# Substitutions in a minibinder against Agrilus general odorant-binding protein 83a

The binder covered a largely helical surface of Agrilus general odorant-binding protein 83a, where tyrosines, a proline and aliphatic side chains lay among charged residues, beside a loop offering backbone hydrogen bonds. All structures and outcomes were computed, and none was confirmed by experiment.

Target sequence: MTTVTYFVAAVLLFCYYTNTNALLENYPPPEVLEYLKPYHTICTEKIGVSDDEVKNYKIEDNSEKMMCYMRCLGLESKWLTPDNKLQIDYIMETRLDSIADLVKNIVDNCKDVPDGTHECEKAYNLHKCAAKIEPERWFLP

Starting 73-residue binder: QEEEEREREEALEQEFQKQLLEAMDQNYALYKARKKQKKGGGGHHQKKKSRSQVFQQALKAVREKMKERLLQQ

The predicted pose of the binder on its target:
């Protein structure tokens, strides 16, 4: 048994995850999933959602728990400030090349979504707008 | 033996996620520092493109470092 075997196994697990997504939509790119995984890990634990709840999530679900999961993702990534400002310049500097056009399209069309009344609602409104603008490429991490 | 290998793989994955977060947090700190220095001045779009490349190179370096650690273990 060699360290090369463990490395190949780790790469195959990553490829399996991305192949599942590719079968559905040829999307998201593997590197995007890899870089978003830490935020998924933090926010599922903080908010108390399961991996299955995220995987099976439908954008019509506007429960407080799911809205606050989305806000957690924004806060941890620094895409949102604690006062719910979308940090557009930072987003544009940190977007991965493989989704650069997707991110620009979402920002251009969704930056002015309403704040709503609940503190987590703006994050939901951003994701809802993104799902409307990019119905084939939008996903919840 | 199988449980020990599973635990090792989980620990390596957790460490990889930590390293990615540290790189991302460092990039945000650098962004904040530049934003303070730009107070009253304007940026150029080409500088944003170069900064995006530097950030993505930093993330790639984390991936390569963790690959090397897997091969050494």

Each round applied substitutions to the incumbent, the best binder so far.

## The target's Glu34–Ile42 face and Arg95–Asp97 loop

In round 1, the prediction for Q17D/Q56N was improved binding, and the variant became the incumbent. On binder helix 1, Asp17 traded a hydrogen bond to target Thr41 for a salt bridge with target Lys37. On helix 2, the shorter Asn56 kept the contacts with target Leu96 and Asp97 and added a hydrogen bond to the target's Arg95 backbone. This round did not separate their contributions.

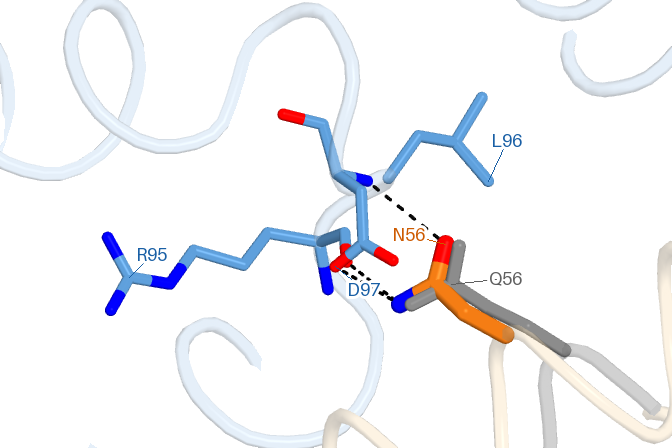
Q56N beside target Arg95, Leu96 and Asp97, with the old side chain gray, the new one orange and target residues blue. In every panel, a dashed line is a polar contact in that particular model; some don't hold up in repeat predictions, and the text doesn't count them.

Round 2 checked L21F in silico, and it looked like a large downgrade. Binder Leu21 had rested against target Pro38, Tyr39 and Ile42. The variant could not be placed reliably, so crowding by the larger, rigid ring was only a possible cause.

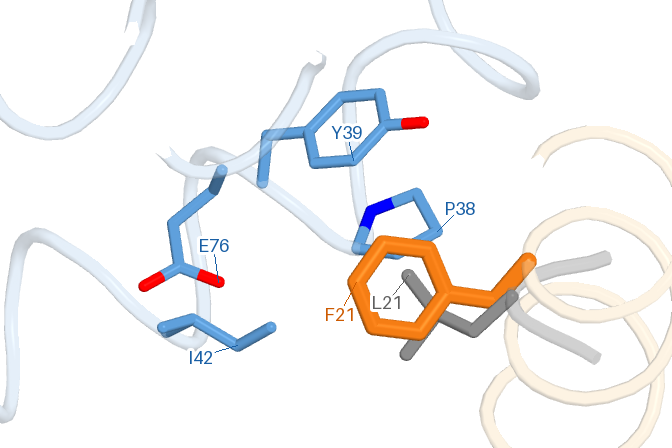
L21F laid onto the earlier pose, near target Pro38, Tyr39 and Ile42.

In round 3, the F16N variant was predicted to engage the target far less strongly than the incumbent did. Binder Phe16 had lain against target Glu34, whereas asparagine found no lasting partner, and binder Leu59 lost target Tyr35. The ring may have supported packing across both binder helices.

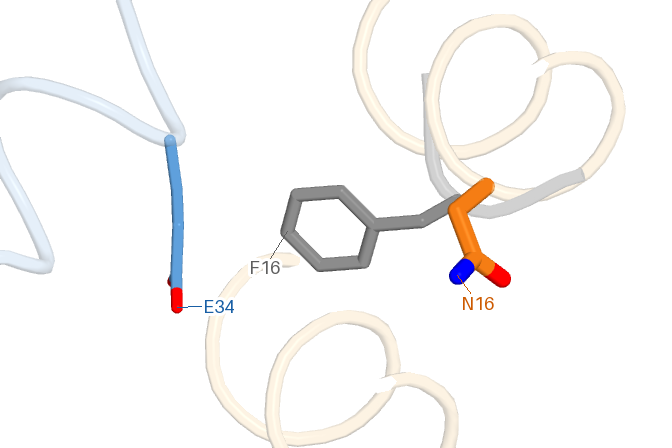
F16N beside target Glu34.

The round 4 binder, carrying F55Y/N56Q, was computed to underperform the incumbent by a wide margin. Binder Tyr55 kept target Tyr35 but lost Thr94, while binder Gln56 left the target loop and only grazed target Glu31. Binder Leu20 and Leu59 also lost target Tyr35, suggesting that the larger side chains had shifted the interface.

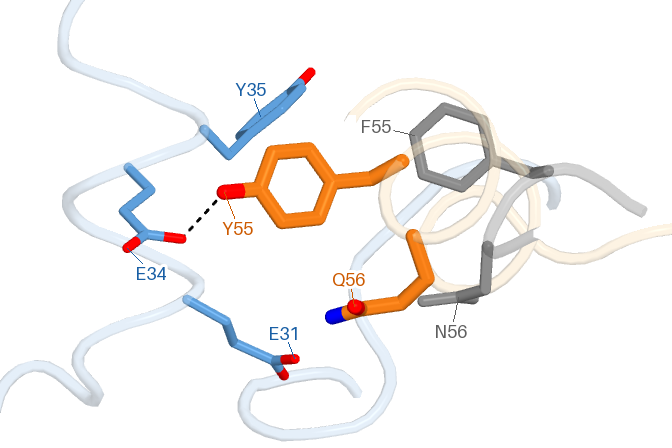
F55Y/N56Q near target Glu31, Glu34 and Tyr35, with the old binder laid onto the new pose.

In round 5, the prediction for E13K/L21H was essentially unaltered binding, and the incumbent stayed. Binder His21 kept only target Ile42 of leucine's partners. Binder Lys13 made no stable contact, and the salt bridge from binder Asp17 to target Lys37 disappeared. The contacts did not explain why these losses cost so little.

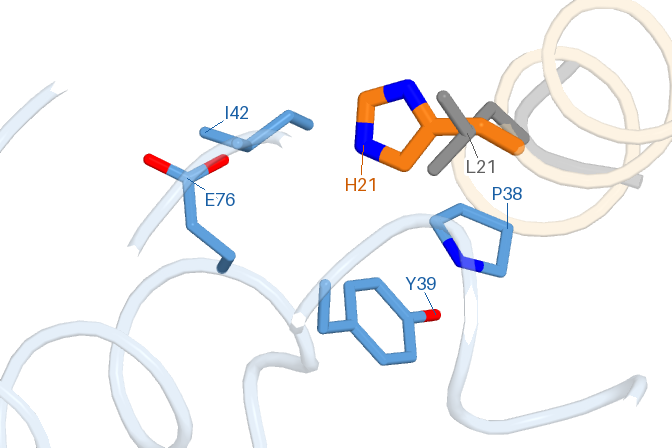
L21H near target Pro38, Tyr39 and Ile42.

Round 6 checked N56Q alone in silico, and it looked like a severe downgrade. Binder Gln56 still reached target Leu96 and the Arg95 backbone but lost Asp97. With an extra methylene, the amide probably sat out of register with the loop, which suggested that Asn56 had mattered in round 1.

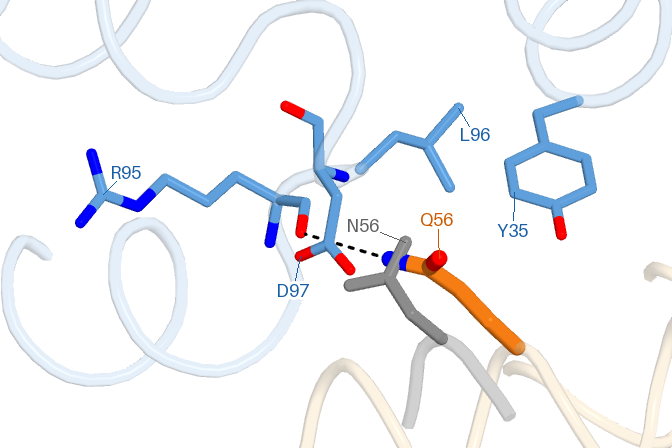
N56Q with target Tyr35, Arg95, Leu96 and Asp97.

## Binder position 55 and the surrounding surface

In round 7, the F55G variant was predicted to engage the target more strongly than the incumbent did, and it was carried forward. Binder Phe55 had leaned on target Tyr35 and Thr94, which glycine only brushed. Binder Val54 now packed against target Glu93 and formed a backbone-to-backbone hydrogen bond with it, while binder Leu59 reached target Glu31. Removing the ring apparently let helix 2 settle closer, outweighing the loss of some hydrogen bonding by binder Asn56 and of binder Tyr31's contact with target Glu93.

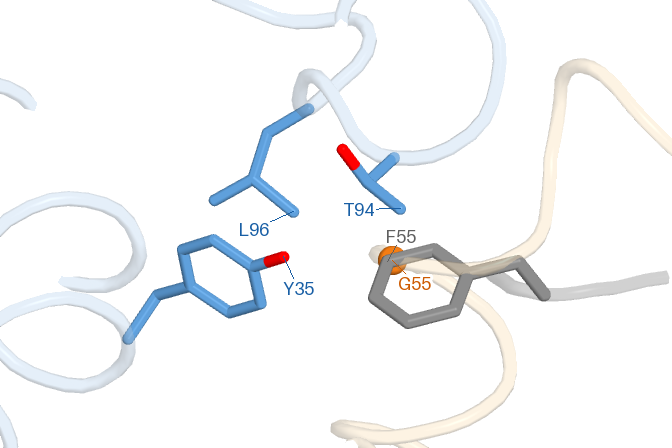
F55G near target Tyr35, Thr94 and Leu96, with the old binder laid onto the new pose.

The round 8 binder, carrying E13Q/Y28F, roughly matched the incumbent in predicted binding and was not kept. Binder Phe28 still lay against target Lys78 and Tyr90, and packing replaced the hydrogen bond to target Gln87, so the hydroxyl seemed dispensable. Binder position 13 remained at the edge of target Lys37.

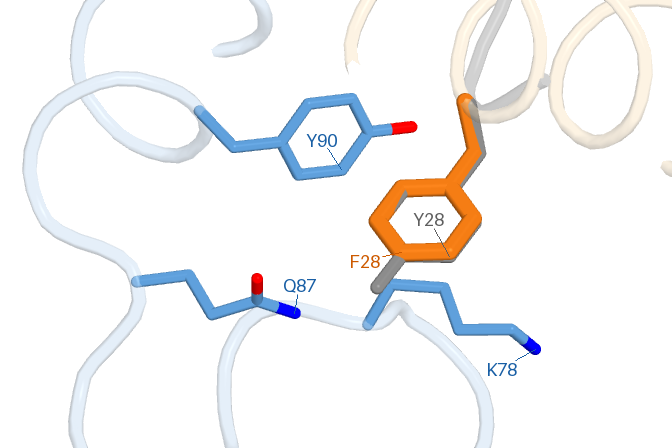
Y28F beside target Lys78, Gln87 and Tyr90.

In round 9, the prediction for G55F/Q57K was greatly impaired binding. The restored ring met target Leu96, but binder Val54 lost its hold on target Glu93, and binder Met24 lost target Thr94. Binder position 57 had no lasting contact in either form, making the ring the likelier cause, although it was not isolated.

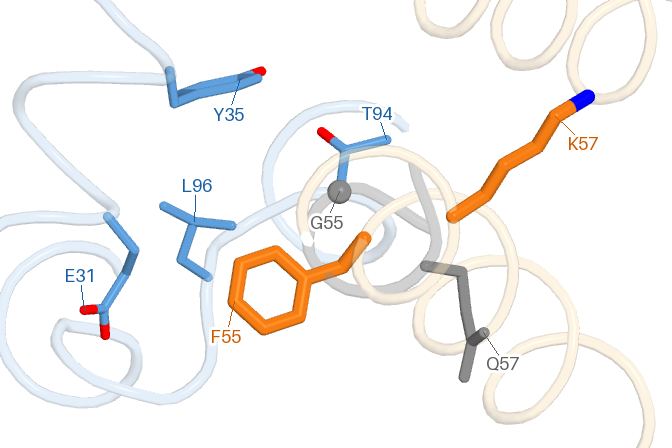
G55F/Q57K with target Glu31, Tyr35, Thr94 and Leu96.

Round 10 checked G43S in silico; it looked neutral and was not retained. This position lay in a binder loop, where neither glycine nor serine engaged the target steadily.

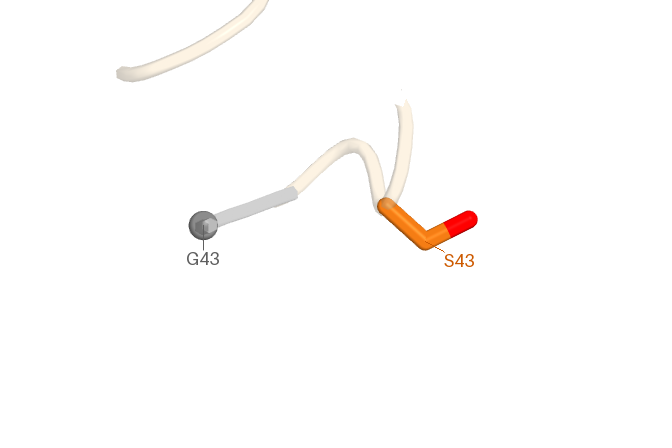
G43S with the old binder laid onto the new pose and no target residue close enough to draw.

In round 11, the M24N/G55F variant was expected to bind far less strongly than the incumbent. Binder Asn24 kept target Tyr35 and exchanged packing on Thr94 for hydrogen bonds with Tyr39 and Tyr90. Binder Phe55 returned to target Tyr35 and Thr94, and binder Asn56 regained its earlier hydrogen bonds. These gains apparently could not offset the separation of binder Val54 from target Glu93 and of binder Leu20 from target Tyr35.

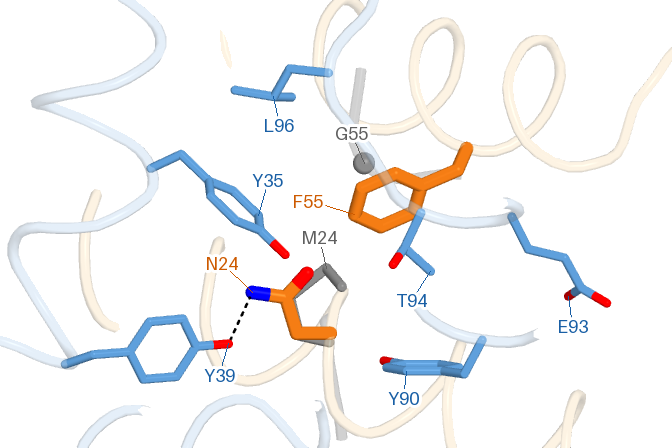
M24N/G55F among target Tyr35, Tyr39, Tyr90, Glu93, Thr94 and Leu96.

The round 12 binder, carrying N27F/G55F, fell far short of the incumbent in predicted binding. Binder Asn27 had only skimmed target Tyr90, and the variant had no dependable pose from which to read contacts. Added bulk at either site may have prevented a close approach.

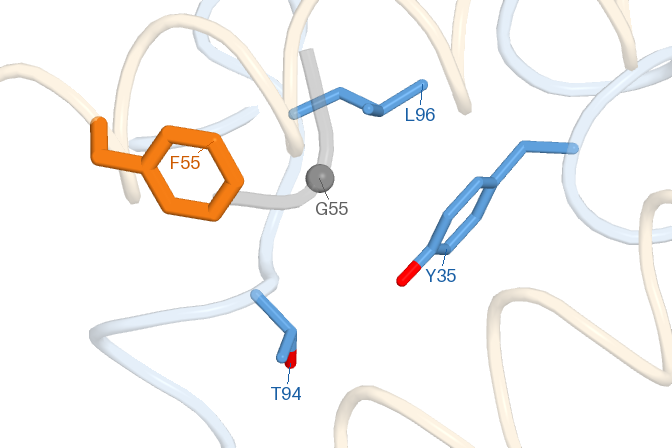
G55F laid onto the earlier pose, near target Tyr35, Thr94 and Leu96.

## Binder helix 1 and the helix 2 flanks

In round 13, the prediction for L21R/M24S was impaired binding. Binder Arg21 kept target Pro38 and Ile42 but lost Tyr39. Binder Ser24 hydrogen-bonded to that tyrosine but gave up methionine's packing on target Tyr35 and Thr94, and binder Leu59 lost target Tyr35 and Leu96. Together, the polar replacements probably covered this nonpolar patch less well.

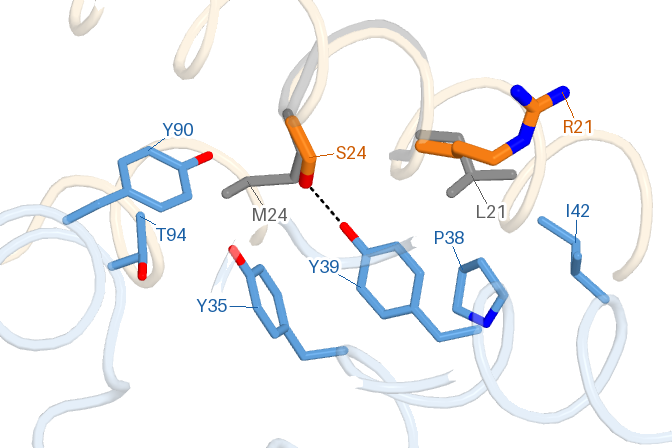
L21R/M24S with target Tyr35, Pro38, Tyr39, Ile42, Tyr90 and Thr94.

Round 14 checked N27L/Q53R in silico, and it looked like a major downgrade. Binder Asn27 and Gln53 had made only glancing contact with target Tyr90 and Glu93, respectively. The variant's placement was uncertain, leaving the loss unexplained.

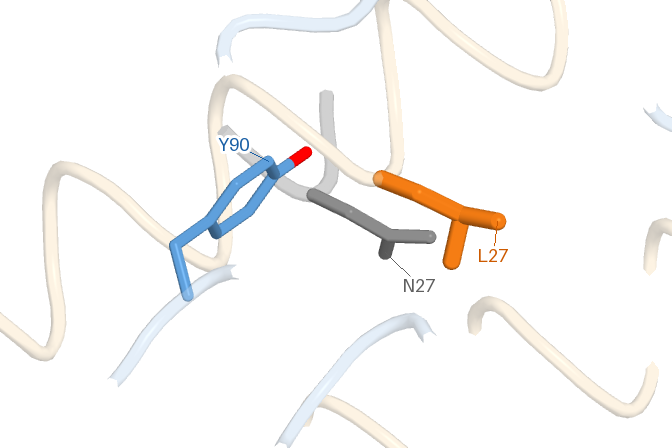
N27L laid onto the earlier pose, beside target Tyr90.

In round 15, the Y28A/S52K variant was predicted to bind about as strongly as the incumbent, which stayed. Binder Ala28 largely gave up the ring's contacts with target Lys78, Gln87 and Tyr90, and binder Lys52 merely grazed target Glu93. Binder Leu59 lost target Tyr35, but new contacts from binder Gln53 to target Asp97 and from binder Val54 to target Thr94 may have compensated.

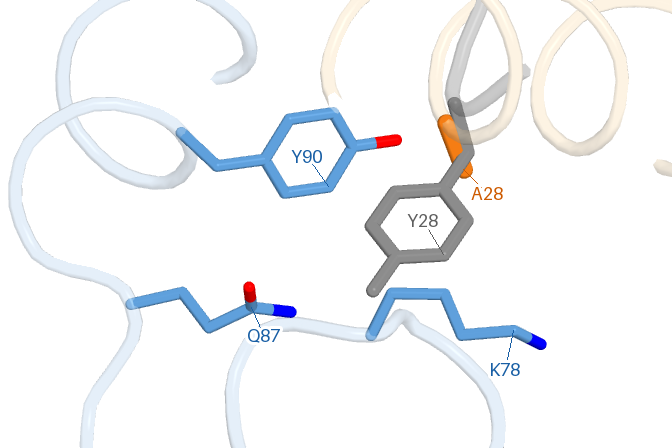
Y28A beside target Lys78, Gln87 and Tyr90.

The round 16 binder, carrying D17E/L59M, approximately matched the incumbent in computed binding and was not adopted. The longer binder Glu17 kept the salt bridge to target Lys37 and added a hydrogen bond to target Thr41. Binder Met59 held target Glu34 and Tyr35 but lost Glu31 and Leu96. The effects may have cancelled, or both may have been small.

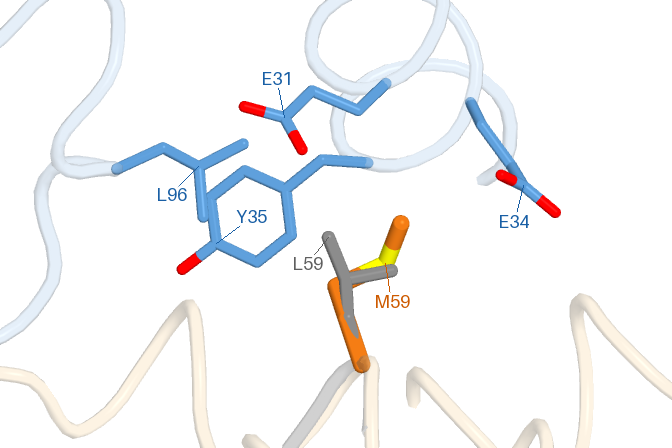
L59M with target Glu31, Glu34, Tyr35 and Leu96.

## The whole interface

The best design was the round 7 binder, carrying Q17D/F55G/Q56N. It was predicted to bind far better than the starting design, with a confidently modelled interface.

Final sequence: QEEEEREREEALEQEFDKQLLEAMDQNYALYKARKKQKKGGGGHHQKKKSRSQVGNQALKAVREKMKERLLQQ

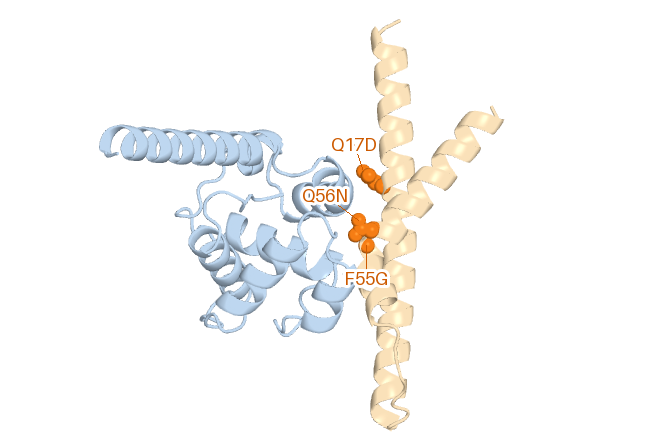
The final complex, with the target pale blue, the binder pale orange and side chains that differ from the start as orange spheres.

On binder helix 1, the predictions favored nonpolar Phe16, Leu20, Leu21 and Met24 over the target's Glu34–Ile42 face, and accepted either acidic residue at position 17 opposite target Lys37. On helix 2, they favored Gly55, which apparently let binder Val54 reach the target's Glu93 backbone, and the short amide of Asn56 at the target loop. A nonpolar binder residue 59 covered target Tyr35. Binder Tyr31 packed on target Asp89 and Tyr90, and binder Arg34 and Arg63 paired with target Glu93 and Glu34, respectively, although these residues, like Leu20, were never varied. Binder positions 13, 28, 43 and 52 appeared tolerant.

The predictions disfavored binder Asn16, Phe21 (although histidine was tolerated there alongside E13K), Gln56 and an aromatic ring at position 55. On the weaker evidence of paired substitutions, they also disfavored small polar residues at binder position 24 and bulky hydrophobic ones at 27.